The target is a carbonic anhydrase from a Candidatus Magasanikbacteria bacterium: MAKQIESALVRCMDYRLTSRVNTWMEEQGIMDMCDIISLAGASQAVVVDVDSPDARCLLRQIRLAKELHGIQTLYLMHHTDCGAYGGHGAFENETQEQEKHIADMHKAKKLIEEQFDTLSVVCVLAVMTSDTDIDFVEQE

The starting binder is a nanobody, numbered sequentially along its chain: EVQLVESGGGQVETGGSLRLSCQASGSTSDIIVMAWFRQRPGKEREFVATIWIIDDYTTYGSSVKGRFTISRDNAKSTVYLQMNSLKPEDTAVYYCYANYLGRESWGQGTQVTVSS

Modelled complex:
């Protein structure tokens, strides 16, 4: 039984993501070949305190995906209107909200790549244009 | 449930300063963010500043950045808005806001009047 896959996805637990993220994974060619790691706020815990219980849990799951399944790419996905960030209402506007998520994803990418030097982290922002419509934007 | 009580409003001349306070009570451990909004005469309620409880990260509305500072005292579940270099256009009712696990609470508001 071959257990080798190419990627894992870290995403928020938000139920609005499930259908559209599955479609996105099909478009990337990773559907059914991608471990899923889901928790509120995605990588927020790692950015705030890498030694917190949630951060340790996330990092352990990444290590397992790498060691057991041989993943080479980690997709790190945040979404706008995230409850762990206080939703849209915590920000003045869409630009301010997206900038916060992008900055946190880049910090998390740096921390993760430092711990897993053979792992490539790709940041993706899921921009919620409604409860059912999402634009997925890969970040540099 | 979270209840919010504002204080510190009043009348001040242009260029002056005021400090608003907002004390939270109830389920305060569930709070994700606390913020200030304001409603200017004849206008919709607008964003002023937010502070994230988890890490004290702050953001500001473009019209107040550099003049207003949001801060908090964790021991008292209190959030402050230090308002400096006040202008007549800062005249508004200022509302304290909290998001706690997807629920929202608003204070009753405190009037700030900046005279010419």
């Amino acid at each position: 039984m071959a257990k080798q896959i190419e990627s894992a996805l870290v995403r928020c637990m938000d139920y609005r993501l499930t259908s559209r993220v599955n479609t996105w994974m099909e478009e990337q060619g990773i559907m059914d070949m991608c471990d899923i790691i889901s928790l509120a706020g995605a990588s927020q815990a790692v950015v705030v305190d890498v030694d917190s219980p949630d951060a340790r849990c996330l990092l352990r799951q990444i290590r397992l995906a790498k060691e057991l399944h041989g993943i080479q790419t980690l997709y790190l996905m945040h979404h706008t209107d995230c409850g762990a960030y206080g939703g849209h209402g915590a920000f003045e506007n869409e630009t301010q909200e997206q900038e916060k998520h992008i900055a946190d994803m880049h910090k998390a990418k740096k921390l993760i790549e430092e711990q897993f030097d053979t792992l490539s982290v790709v940041c993706v922002l899921a921009v919620m244009t409604s409860d059912t419509d999402i634009d997925f934007v890969e970040q540099e | 449930e979270v209840q919010l009580v504002e204080s510190g409003g009043g009348q001040v001349e242009t260029g002056g300063s005021l400090r608003l306070s907002c004390q939270a009570s109830g389920s305060t451990s569930d709070i994700i963010v606390m913020a200030w909004f304001r409603q200017r005469p004849g206008k919709e309620r607008e964003f002023v500043a937010t502070i994230w409880i988890i890490d004290d990260y702050t953001t500001y509305g473009s019209s107040v950045k550099g003049r207003f500072t949001i801060s908090r005292d964790n021991a008292k579940s209190t959030v402050y808005l230090q308002m400096n270099s006040l202008k007549p256009e800062d005249t508004a009712v200022y509302y304290c806001y909290a998001n706690y696990l997807g629920r929202e609470s608003w204070g009753q508001g405190t009037q700030v009047t900046v005279s010419s």

All structures and binding effects here are computational predictions; nothing was measured experimentally.

## Two threonines in CDR2

Say we engineer T50V and T59S into the binder: is a gain, a loss or no real change in binding predicted? A large loss. In the starting design, T50 hydrogen-bonds to the backbone of target A90, and T59 to target Q96. The variant has no reliable pose, but valine lacks threonine's hydroxyl, which may matter. The starting design remains the parent, the best design so far.

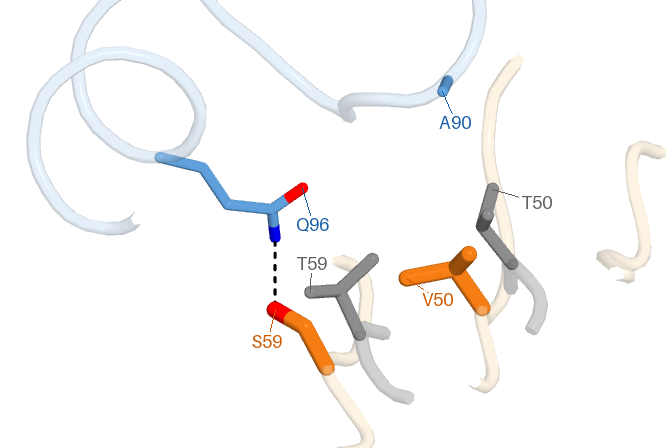
T50V and T59S near target A90 and Q96, with old side chains gray, new ones orange and target residues blue. In every panel, a dashed line is a polar contact in that particular model; the text follows the consensus of the predictions, so the two can differ.

## Changes in all three loops

Do I32V, D55N, Y97I and L101Y compromise recognition of the target? No, predicted recognition improves. The binder's L101 has no lasting contact, whereas Y101 rests against target G83 and A84, small residues that plausibly leave room for a flat ring. V32 keeps target Y85 and adds A84. N55 only grazes the target, and I97 makes no stable contact. Elsewhere, binder V33 reaches target G86, and binder S62 gains a hydrogen bond to target E92. No change can be credited alone, and all four enter the new parent.

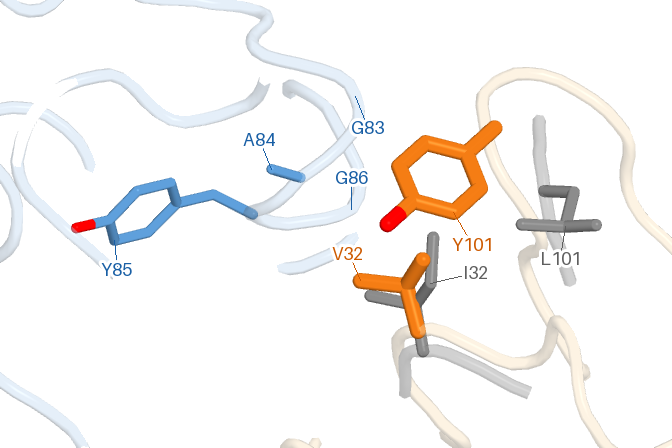
I32V and L101Y beside target G83, A84, Y85 and G86.

## Aromatics at 50 and 59

Does pairing T50Y with T59F weaken binding? Yes, the prediction is much weaker. In this parent, both threonines hydrogen-bond to the backbone of target A90. Large rings probably cannot fit so close to the target's main chain, though the variant gives no dependable pose to check. The parent stays.

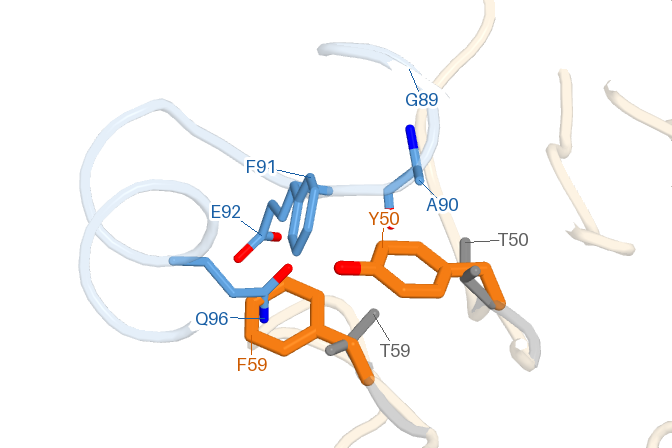
T50Y and T59F laid onto the parent's pose, near target A90, F91 and Q96.

## Valine and glutamate

True or false: T50V with T59E would boost the binder's affinity. False; predicted affinity drops sharply, and the variant is dropped. No trustworthy pose emerges. Valine copies threonine's shape, but neither it nor charged glutamate can donate a hydrogen bond to the target's A90 backbone, a possible cause.

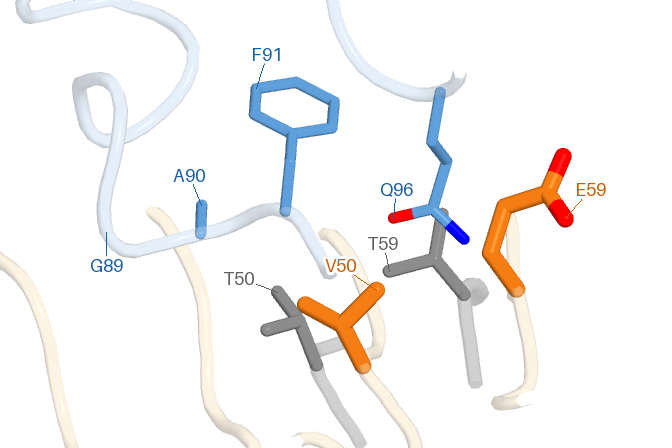
T50V and T59E with target G89, A90, F91 and Q96.

## Alanine, glutamine, leucine and proline

Suppose we introduce T50A, I54Q, Y57L and Y101P: gain, loss or no real change? A large predicted loss, so the parent stands. Besides removing the T50 hydroxyl, these changes alter the residues lying against target V48 (I54), K100 (Y57), and G83 and A84 (Y101). With the pose uncertain, blame cannot be divided among them.

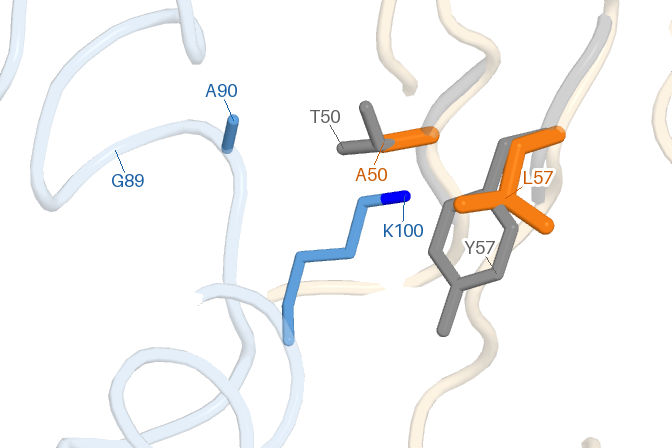
T50A and Y57L near target G89, A90 and K100.

## Three aromatic positions

Do W52Y, Y57Q and Y101D compromise recognition? Yes, severely in the prediction, and none is kept. The parent's W52 hydrogen-bonds to the backbone of target Y85 while nestling against Y85, A90 and F91. Tyrosine may not reproduce that geometry, and the other changes strip rings from target K100, G83 and A84. The model cannot place this variant reliably.

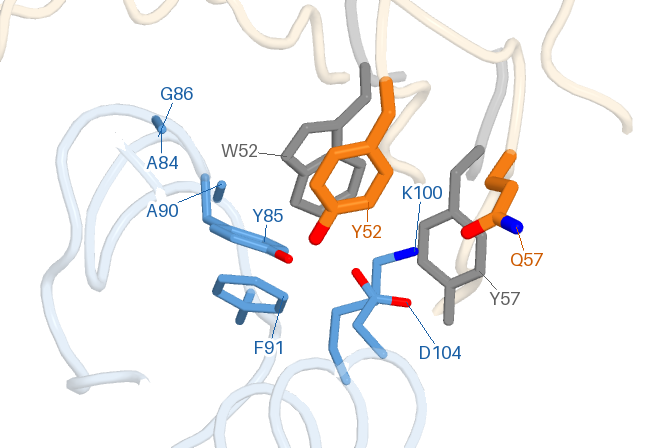
W52Y and Y57Q among target Y85, A90, F91 and K100.

## Small hydrophobic residues

Does combining V32L, V33S and I54L weaken binding? Yes, computed binding falls steeply, and the parent is retained. Its V32 touches target A84 and Y85, V33 touches G86 and A90, and I54 touches V48. The changes look mild, and without a credible pose the contacts do not explain so large a fall.

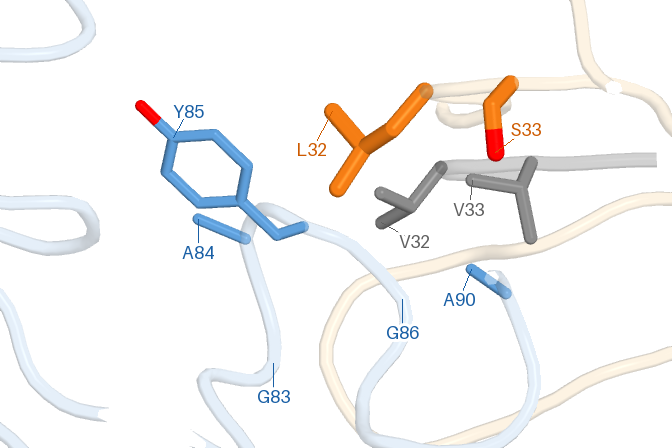
V32L and V33S near target A84, Y85, G86 and A90.

## Methionine and aspartate

True or false: T50M with Y101D would raise affinity. False; expected affinity goes far down, and the variant is set aside. Its pose is unresolved. Methionine offers no hydroxyl to the backbone of target A90, and aspartate puts a charge where a ring covered target G83 and A84. Either could be costly.

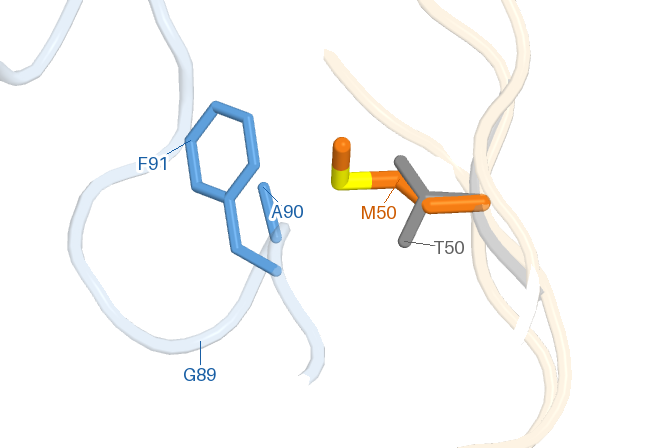
T50M laid onto the parent's pose, beside target G89, A90 and F91.

## Larger rings at 57 and 99

Say we build in V33S, I54V, Y57W and N99Y: what happens to binding? A predicted loss, so the parent holds. Binder W57 adds target F91 to its K100 contact, and Y99 extends from target G86 to G89 and A90, hydrogen-bonding to the G89 backbone. V54 still meets target V48. However, S33 only brushes the surface, and binder S62 loses a hydrogen bond to target E92. The extra aromatic contact does not add up to a better design.

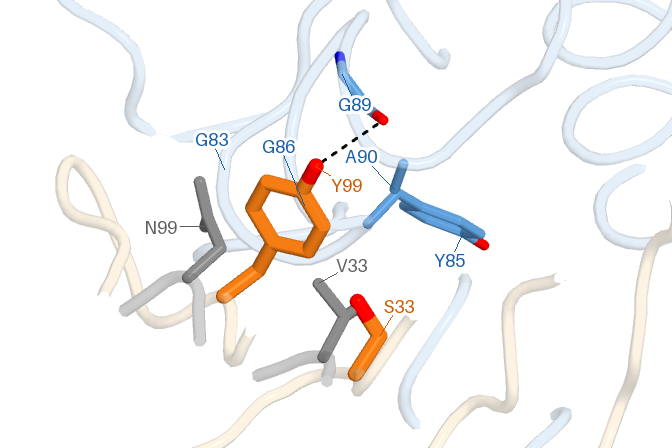
N99Y and V33S near target Y85, G86, G89 and A90.

## Proline, leucine and arginine

Do Y57P, N99L and Y101R compromise recognition? Yes, predicted recognition suffers badly, and they are discarded. The parent's residues lie against target K100, G86, and G83 and A84, respectively. Proline may distort the CDR2 strand, and arginine may suit the small, uncharged patch poorly, but no convincing pose is available to confirm either.

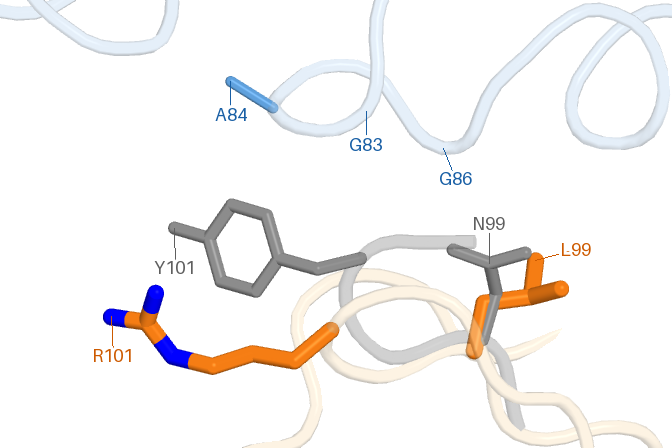
Y101R and N99L laid onto the parent's pose, near target G83, A84 and G86.

## Polar residues at 33 and 57

Does V33T with Y57D weaken binding? No, it greatly strengthens predicted binding. The binder's Y57 simply leans on target K100, whereas D57 forms a salt bridge with it. T33 touches target G86 and A90 more lightly than valine does. Binder W52 trades target A90 for K100, and binder T59 regains its hydrogen bond to target Q96. Charge pairing is the likeliest reason, although it is not tested alone. This variant becomes the parent.

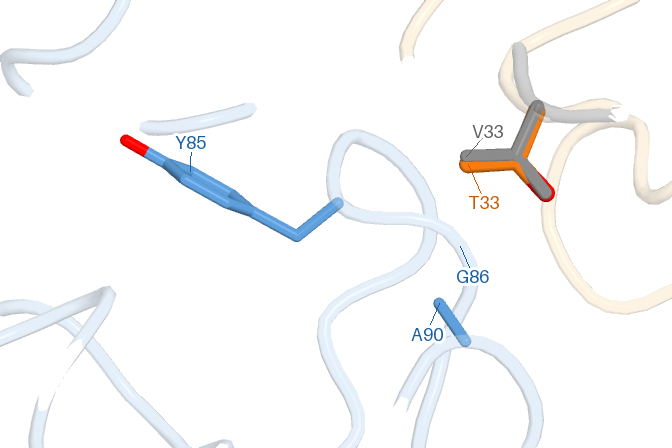
V33T beside target Y85, G86 and A90.

## Leucines at 52 and 101

True or false: W52L and Y101L would boost affinity. False; modelled affinity goes down, and the parent is unchanged. Binder L52 still touches target Y85 but loses the backbone hydrogen bond and the contacts with F91 and K100. L101 loses hold of target G83 and A84, and binder T59 no longer bonds to target Q96. Leucine seems to lack the reach of either ring.

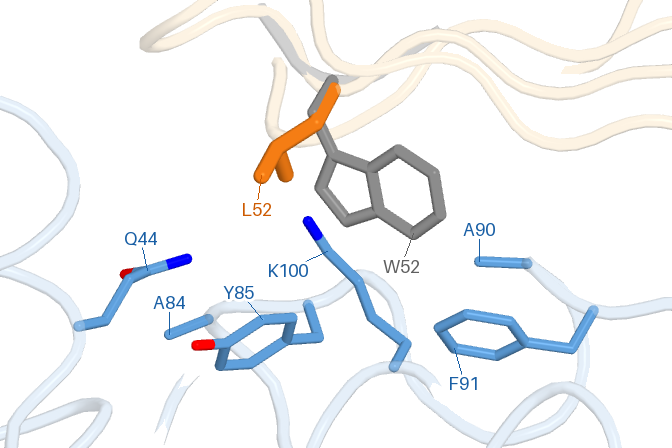
W52L near target Y85, A90, F91 and K100.

## Tyrosines at 52 and 99

Suppose we install W52Y and N99Y: gain, loss or neither? A large predicted loss, so neither is adopted. Binder Y52 keeps tryptophan's packing partners but not its hydrogen bond to target Y85. Y99 again bonds to the backbone of target G89. Meanwhile, binder V32 slips off target Y85, T50 stops packing against target A90, and T59 loses its bond to target Q96. The new rings may together nudge the binder out of its close fit.

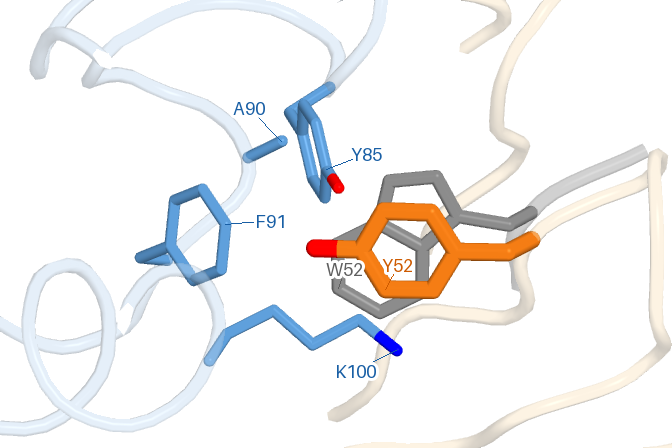
W52Y with target Y85, A90, F91 and K100.

## Paired changes in CDR2 and CDR3

Do T50I, T59R, Y101F and E104I compromise recognition? Yes, heavily according to the prediction, and the parent carries on. The binder cannot be placed with confidence. Its E104 has no stable contact to lose, and F101 keeps a ring, so suspicion falls on the threonines that hydrogen-bond to target A90 and Q96.

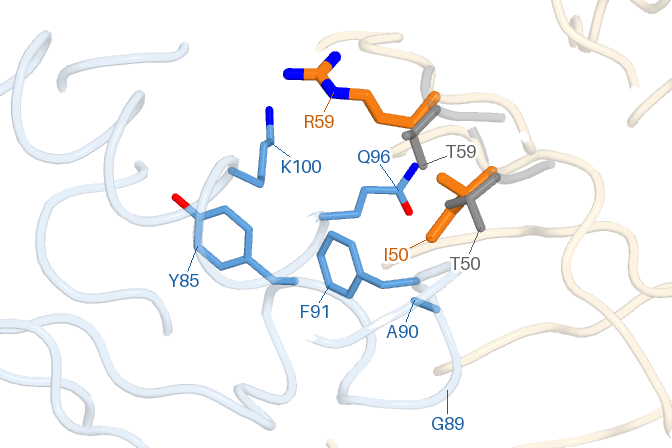
T59R and T50I near target A90, F91, Q96 and K100.

## Glycine, alanine and glutamate

Does the trio I54G, T59A and Y100E weaken binding? No, it strengthens computed binding, and all three pass into the new parent. Binder G54 and A59 now only skim target V48 and Q96, and position 100 makes no lasting contact before or after. Binder F37 gains target G89 and Y101 gains target A40, while V32 loses target Y85. Smaller side chains may let the binder settle differently, but the contacts do not clearly explain the gain. The T59 hydrogen bond appears dispensable, which points toward position 50 in the earlier paired losses.

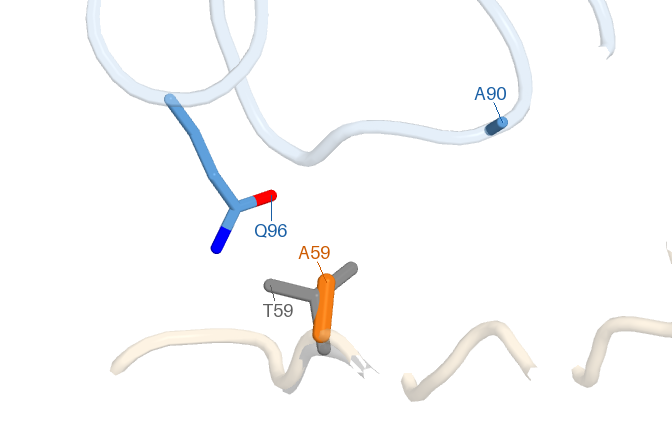
T59A beside target A90 and Q96.

## Smaller at 57, larger in CDR3

True or false: T50V, D57G, Y101W and G102F would boost affinity. False; predicted affinity plunges, and the parent is kept. No reliable pose is found. The changes remove the hydroxyl facing target A90 and the salt bridge to target K100, while adding bulk near target G83. Any of these could contribute.

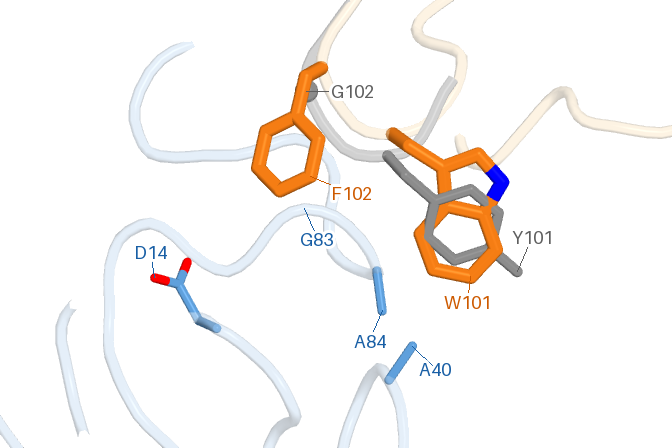
Y101W and G102F near target D14, A40, G83 and A84.

## What the predictions favor

The best design carries I32V, V33T, I54G, D55N, Y57D, T59A, Y97I, Y100E and L101Y. It has a confidently modelled interface and is predicted to bind far better than the start: EVQLVESGGGQVETGGSLRLSCQASGSTSDIVTMAWFRQRPGKEREFVATIWIGNDDTAYGSSVKGRFTISRDNAKSTVYLQMNSLKPEDTAVYYCIANEYGRESWGQGTQVTVSS

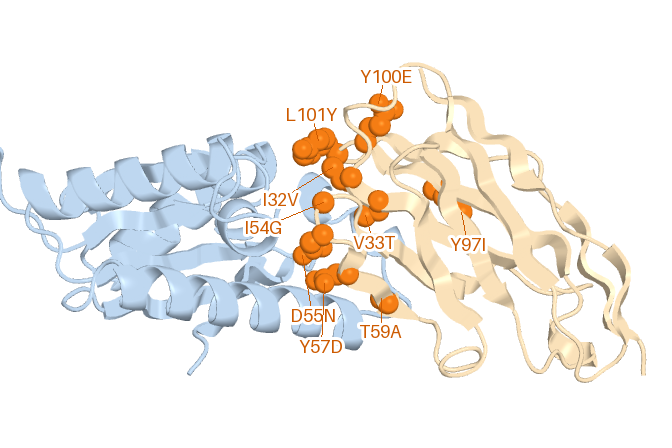
The whole final complex, with the target pale blue, the binder pale orange and side chains that differ from the start as orange spheres.

The predictions favor a binder that hydrogen-bonds to the target's backbone: T50 to A90, W52 to Y85 and N99 to G86. Every variant replacing one of these binder residues fares worse, though each also carries other changes.

Around that core, they favor aspartate at binder 57 to pair with target K100, despite the like charge of nearby target D104. Tyrosine at binder 101 covers target A40, G83 and A84, with valine at 32 also meeting A84, and N55 lies against target V48. In the framework, F37 and F47 cover target G89 through E92, while Y60 and S62 hydrogen-bond to target Q96 and E92. Binder positions 54 and 59 can be very small.

The changes to avoid are those that remove the hydroxyl at 50, swap out the tryptophan at 52, put a charge at 101, or add bulk at 59 or 99 in the hope that more contact means better predicted binding.